Biochemist: The target is a phospholipase D-like domain-containing protein from Clostridia, possibly just one domain of it, and the binder is a 73-residue minibinder.

Target: MERAIFYIDHVEELKEYIEKLLRKEAVSEVLISGTFDNEVYQEIIERTLITDNIKKSKIIIPMVGRNGIVSRNYINKICSAGGHMKINSKYRSNIVVIGNYALILSFSSKHYHNGTIKVNFEYCVVTNDEEVVKKITNKFNDIWNYSLPLVEN

Starting binder: MEYNFTKESIKEIIEEVEKFFDKQGKDPEPMIDLVEDAEDAEEVIDVLEIYADFQGTEEAKELFEKVVAILQQ

This is the structural model for those sequences.
Amino acid sequence: MERAIFYIDHVEELKEYIEKLLRKEAVSEVLISGTFDNEVYQEIIERTLITDNIKKSKIIIPMVGRNGIVSRNYINKICSAGGHMKINSKYRSNIVVIGNYALILSFSSKHYHNGTIKVNFEYCVVTNDEEVVKKITNKFNDIWNYSLPLVEN
Amino acid sequence: MEYNFTKESIKEIIEEVEKFFDKQGKDPEPMIDLVEDAEDAEEVIDVLEIYADFQGTEEAKELFEKVVAILQQ
Repeated sequence: MERAIFYIDHVEELKEYIEKLLRKEAVSEVLISGTFDNEVYQEIIERTLITDNIKKSKIIIPMVGRNGIVSRNYINKICSAGGHMKINSKYRSNIVVIGNYALILSFSSKHYHNGTIKVNFEYCVVTNDEEVVKKITNKFNDIWNYSLPLVEN
Repeated sequence: MEYNFTKESIKEIIEEVEKFFDKQGKDPEPMIDLVEDAEDAEEVIDVLEIYADFQGTEEAKELFEKVVAILQQ
């Protein structure tokens, strides 16, 4: 494990890296927060499912329903696989933690007159710095404890 | 459809949420935050409907029905 901080700005590189992390034998926990109305977050969830890590996951979303980004079928898929999901309208950070790695994701959005919002991936910063990952994990868990349970096992 | 989405109806919904979570021995604030942050009645209805469906209890279903009734006044 040589790198302390690096930068990813291509979606395909990000997808490959996330799957690499999820396939490590020592993955103890997966923490996921952000909006799911973009292909990157959908891929994160799918790769967590296919690598059999959803049971070790905590997922915070900001909203459900018509204005939310997560359909009922998608919530059912996470629930059936043994995942854990909570809702918090006050927490909108785009953070993923996989084992000892924290991923900080940046997106841009464009709002159109017809109500359409397009979300574009900008970059991801990856760190395995123990103190940084611990701080991010502690913040996530503090928010998790205040969040509304939707799917718990 | 015109819903009764007013400060008065939201206060009434929050009271029902408080009663529900108090009976469950759980913190009502996360649901209260969702209700207070909602932009319209449809968001409140959607949140409560999905919540009740995933809880799968008669008590959660009754809460959802009370909320809809308040908004349809």

What is the site like?

Structural biologist: It combines target loops around M63 and L148, a helix bearing R72, I75 and N76, and I87 on a strand. The binder meets it mainly with helices 2 and 3. All structures and outcomes here are computed predictions about the interface, not measurements.

Biochemist: Does L34I/D53G strengthen predicted binding?

Structural biologist: No, it stays about the same, so the start remains the running best. On binder helix 2, I34 keeps leucine's contacts with target M63, I87 and L148 but loses S89. On helix 3, glycine gives up the salt bridge to target R72. New contacts elsewhere, including binder K26 with target E152, may compensate.

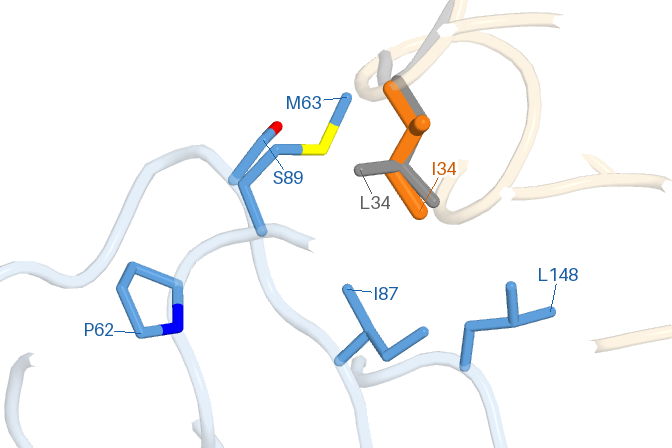
L34I near target M63, I87 and L148, with the old side chain gray, the new one orange and target residues blue. Each close-up shows one of several predicted models, with close polar atoms joined by dashes; the text goes by what most predictions agree on, which may be fewer bonds.

Biochemist: I only have budget for mutants predicted to improve binding. Does P30K/I50V qualify?

Structural biologist: It doesn't; predicted binding falls sharply, and the binder cannot be placed reliably. Its P30, on helix 2, lies against target S147 and L148, and its I50, on helix 3, against V64 and L150. A charge at the first spot or a shorter side chain at the second could spoil that packing.

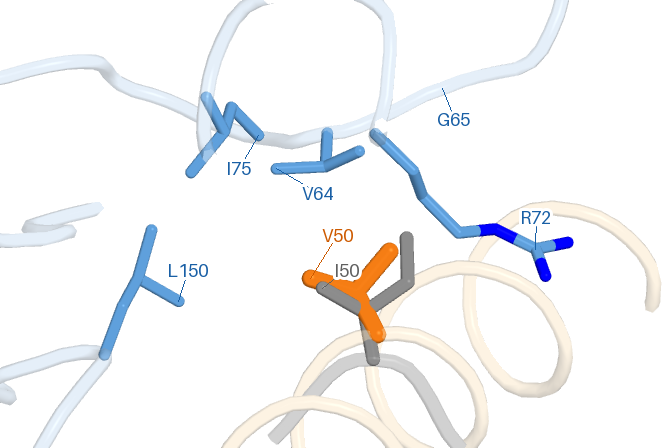
I50V beside target V64, I75 and L150.

Biochemist: Is F21S/E43S predicted to strengthen or weaken binding?

Structural biologist: Neither; it stays about level, and we keep the start. Serine removes the helix 1 contact of F21 with target L148, and the helix 3 hydrogen bond from E43 to target N67. Both seem dispensable here, though new contacts from binder V47 to M63 and F54 to C79 may mask a cost.

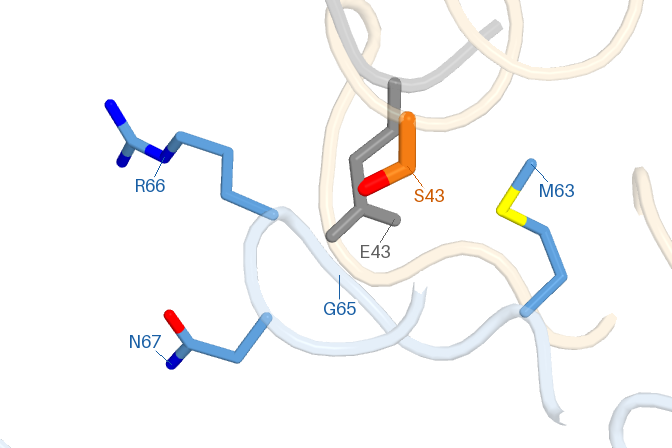
E43S beside target G65, R66 and N67.

Biochemist: Does M31F/I50F improve binding in the predictions?

Structural biologist: No, it gets much weaker, with no trustworthy placement of the binder. M31 on its helix 2 normally touches target L148, while I50 meets V64 and L150. Rigid aromatic rings may be too bulky there, but either replacement could be responsible.

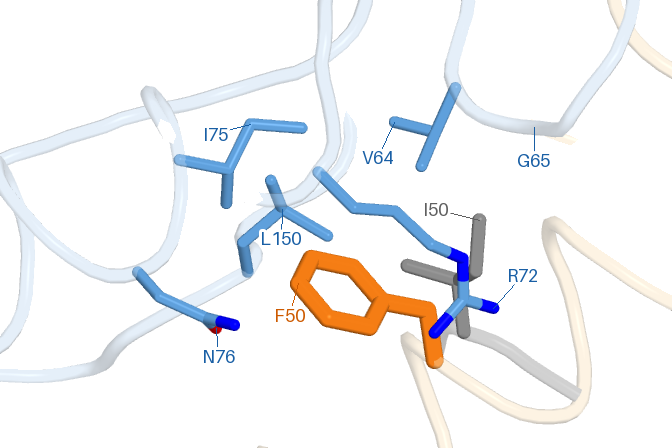
I50F among target V64, I75 and L150.

Biochemist: Does L34M/E43P earn a place in my budget?

Structural biologist: It doesn't; predicted binding goes down. Binder M34 touches only target M63, abandoning I87, S89 and L148. P43 trades the N67 hydrogen bond for contact with M63. Since serine at 43 also loses that bond without an overall penalty, I suspect the poorer packing at 34, or proline straining helix 3.

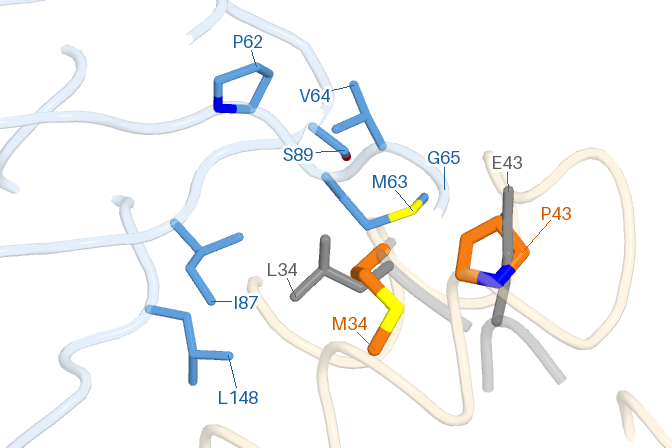
L34M and E43P near target M63, I87 and L148.

Biochemist: Which way is Y51R/Q55N predicted to move binding?

Structural biologist: It is predicted to strengthen it, and becomes the running best. Both positions are on binder helix 3. Y51 rests only against target L148; arginine keeps that contact, reaches L150, hydrogen-bonds to the P149 backbone and forms a salt bridge with E152. Where Q55 only grazes the loop, N55 bonds to the backbone of L150 and E152 and touches V151. Together they appear to satisfy the loop's exposed polar groups.

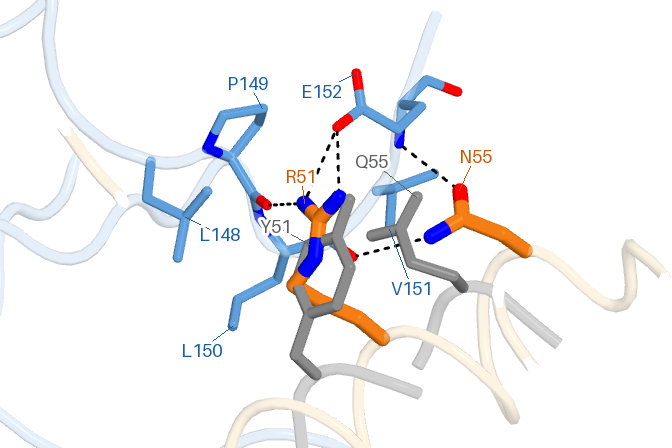
Y51R and Q55N along target residues L148 to E152.

Biochemist: Does adding L34I/F54R strengthen predicted binding?

Structural biologist: Yes, and both replacements carry forward. Binder I34 touches target I87 and L148, where leucine touches M63 and I87. On helix 3, R54 swaps phenylalanine's packing against I75, N76, C79 and V151 for a hydrogen bond to N76. That polar pairing may help, but salt bridges to target R66 and R72 disappear, so the contacts don't fully explain the gain.

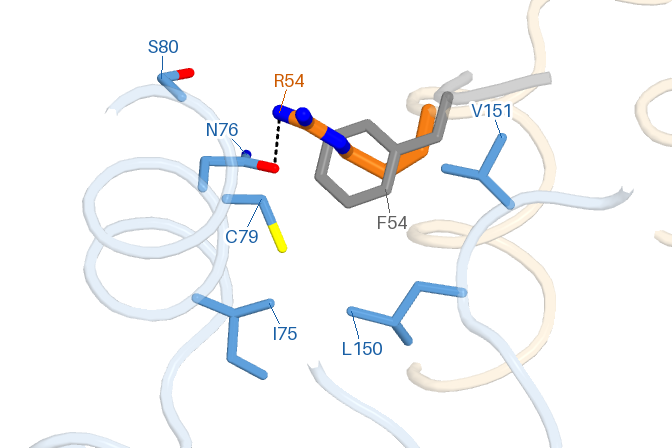
F54R beside target I75, N76 and C79.

Biochemist: Would D33T/I34F qualify for the budget?

Structural biologist: It wouldn't; predicted binding drops. D33, on binder helix 2, touches target K90 and hydrogen-bonds to Y146, whereas threonine makes no lasting contact. F34 still meets I87 and L148, but binder F21 loses L148 and D37 loses its packing against S89. The missing aspartate or crowding by the ring could account for it.

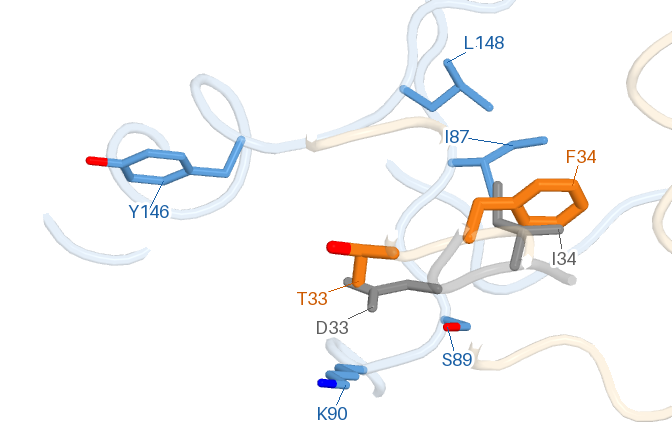
I34F and D33T near target I87, K90, Y146 and L148.

Biochemist: Is D33M/D46Y expected to strengthen or weaken binding?

Structural biologist: To weaken it. Binder M33 stays against target K90 but loses the Y146 hydrogen bond. On helix 3, D46 touches target V64 and pairs with R72, while tyrosine only brushes R72. Removing negative charges beside a basic patch is a plausible cost.

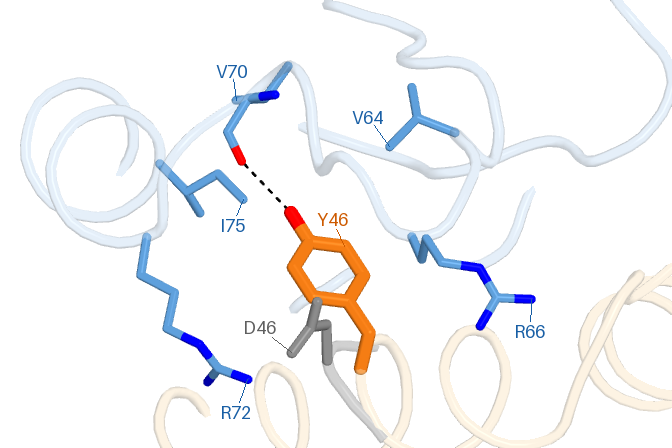
D46Y near target V64, R66 and R72.

Biochemist: Does I34L/R54M strengthen binding in the model?

Structural biologist: No, it gets weaker. Binder L34 again favors target M63 over L148. M54 lies against N76 and V151 but cannot supply arginine's hydrogen bond. That fits a preference for the isoleucine and arginine pair, without separating their contributions.

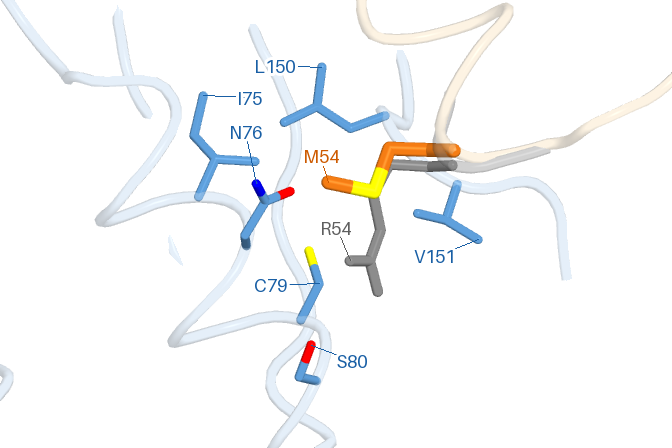
R54M beside target N76, C79 and V151.

Biochemist: Is I50L/R54N worth my budget?

Structural biologist: It isn't; predicted binding declines. Binder L50 keeps isoleucine's contacts with target R72 and I75 and adds V64. N54 still hydrogen-bonds to N76, so that bond alone apparently isn't enough. Binder N55 loses its bond to the L150 backbone, perhaps because the shorter neighbor shifts how the helix sits.

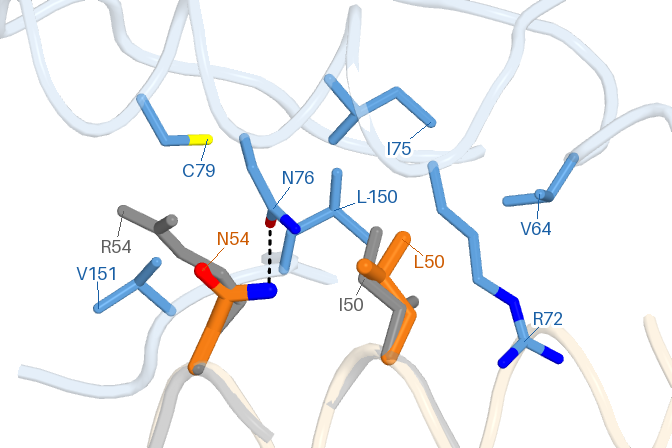
I50L and R54N near target V64, R72, I75 and N76.

Biochemist: Is I34Q/D37M predicted to bind more or less strongly?

Structural biologist: Much less strongly. Binder Q34 loses target L148 and puts a polar amide against nonpolar M63 and I87. D37, a turn further along helix 2, hydrogen-bonds to S89 and forms a salt bridge with K90; methionine merely touches S89. Both replacements look chemically mismatched, and a new salt bridge from binder D33 to K90 doesn't rescue them.

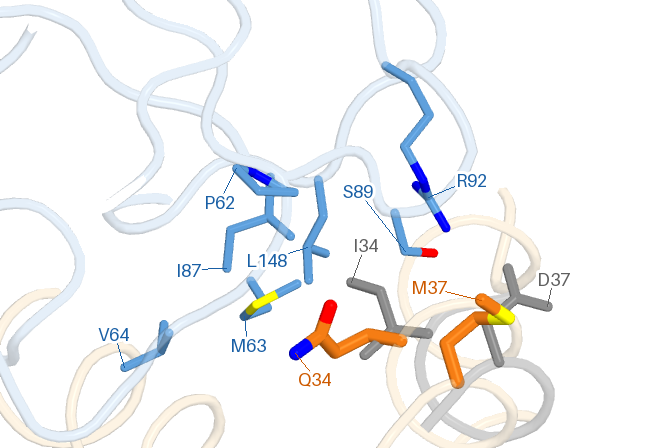
I34Q and D37M near target M63, I87 and S89.

Biochemist: Does K26N/R51V strengthen predicted binding?

Structural biologist: No, it becomes far weaker. K26, in a binder loop, pairs with target E152 and hydrogen-bonds to N153, while asparagine holds neither. V51 only skims L148, losing arginine's reach along P149, L150 and E152. Binder N55 also lets go of L150 and V151. The grip on this target loop seems largely undone.

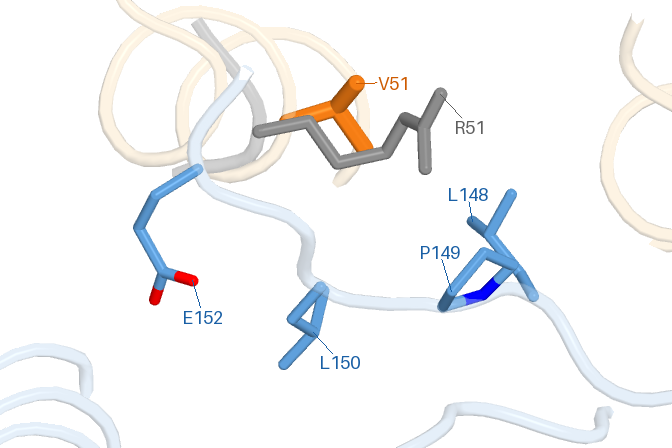
R51V beside target L148, P149, L150 and E152.

Biochemist: Does K26L/I50E make the cut for my budget?

Structural biologist: It doesn't; predicted binding falls steeply, and the binder's position is too uncertain to read contacts from. Leucine cannot replace the salt bridge from binder K26 to target E152. Glutamate at 50 might seem suited to target R72, but it probably buries a charge beside I75.

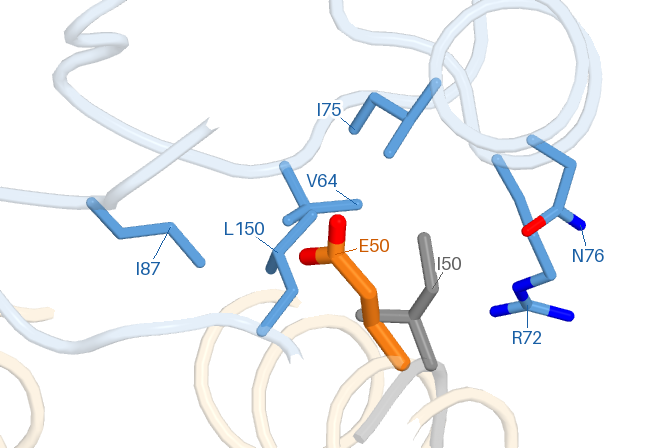
I50E near target R72, I75 and L150, with the mutant overlaid on the earlier design's pose.

Biochemist: Is E43Q/I50L predicted to strengthen or weaken binding?

Structural biologist: To strengthen it, giving a new running best. Binder Q43 settles against target M63, which glutamate hardly reaches. L50 keeps R72 and I75 and adds L150. Both suggest closer packing. Leucine also appears in the weaker I50L/R54N mutant, so its value may depend on its partners.

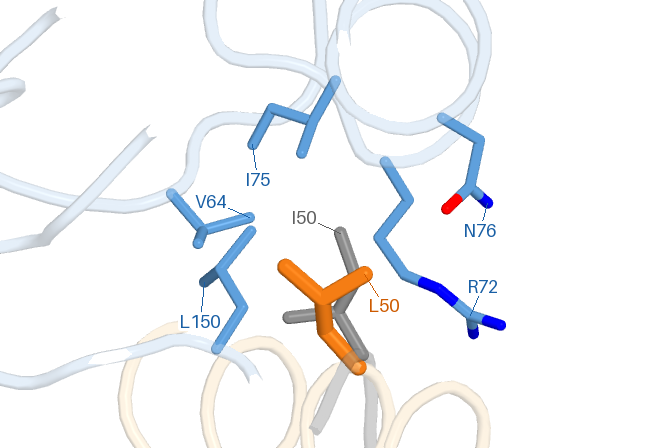
I50L among target R72, I75 and L150.

Biochemist: Does R54L/N55Y strengthen predicted binding?

Structural biologist: No, it weakens. Binder L54 keeps target C79 and L150 and adds V151, but loses the N76 hydrogen bond. Y55 spreads across P149 to E152 and bonds backbone to backbone with L150, yet loses asparagine's bond to E152. Binder L50 also loses R72. Broader packing apparently doesn't repay those losses.

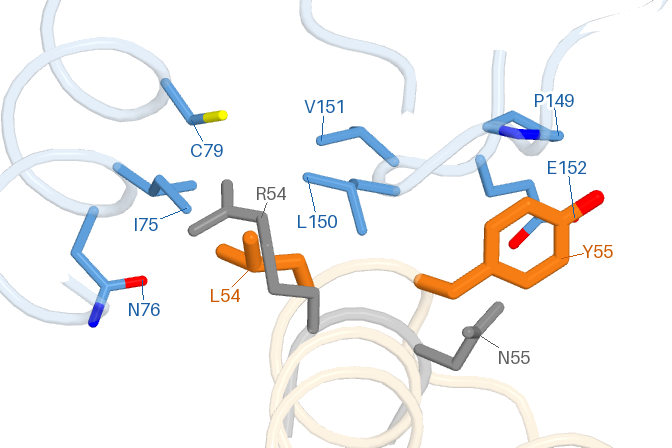
R54L and N55Y near target N76, C79 and residues P149 to E152.

Biochemist: Which design is best overall?

Structural biologist: The one carrying L34I/E43Q/I50L/Y51R/F54R/Q55N. It is predicted to bind far better than the start, with a confidently modelled interface.

Final binder: MEYNFTKESIKEIIEEVEKFFDKQGKDPEPMIDIVEDAEDAEQVIDVLELRADRNGTEEAKELFEKVVAILQQ

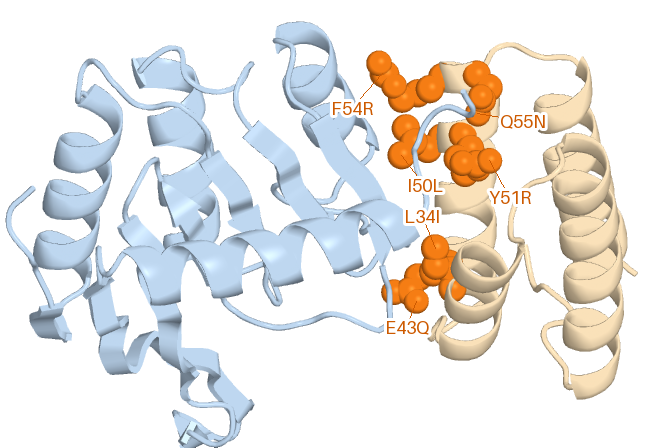
The final complex, with the target pale blue, the binder pale orange and side chains that differ from the start as orange spheres.

Biochemist: What does this target want from a binder?

Structural biologist: The predictions favor a nonpolar center with matched polar groups around it. At the center, binder I34 meets target M63, I87 and L148, and L50 meets R72, I75 and L150, supported by P30, M31, Q43 and V47. Binder R51 and N55 hold the target's L148 to E152 loop through packing, backbone hydrogen bonds and a salt bridge, while a long, polar R54 reaches N76. Acidic binder residues suit the basic rim: D33 and D37 by K90, D46 by R66, and E49 and D53 by R72.

The predictions disfavor polar or aromatic side chains at 34, small, aromatic or charged ones at 50, shorter ones at 51 and 54, and losing K26 or the aspartates at 33, 37 and 46. Because the replacements come in pairs, each single-position preference remains an inference.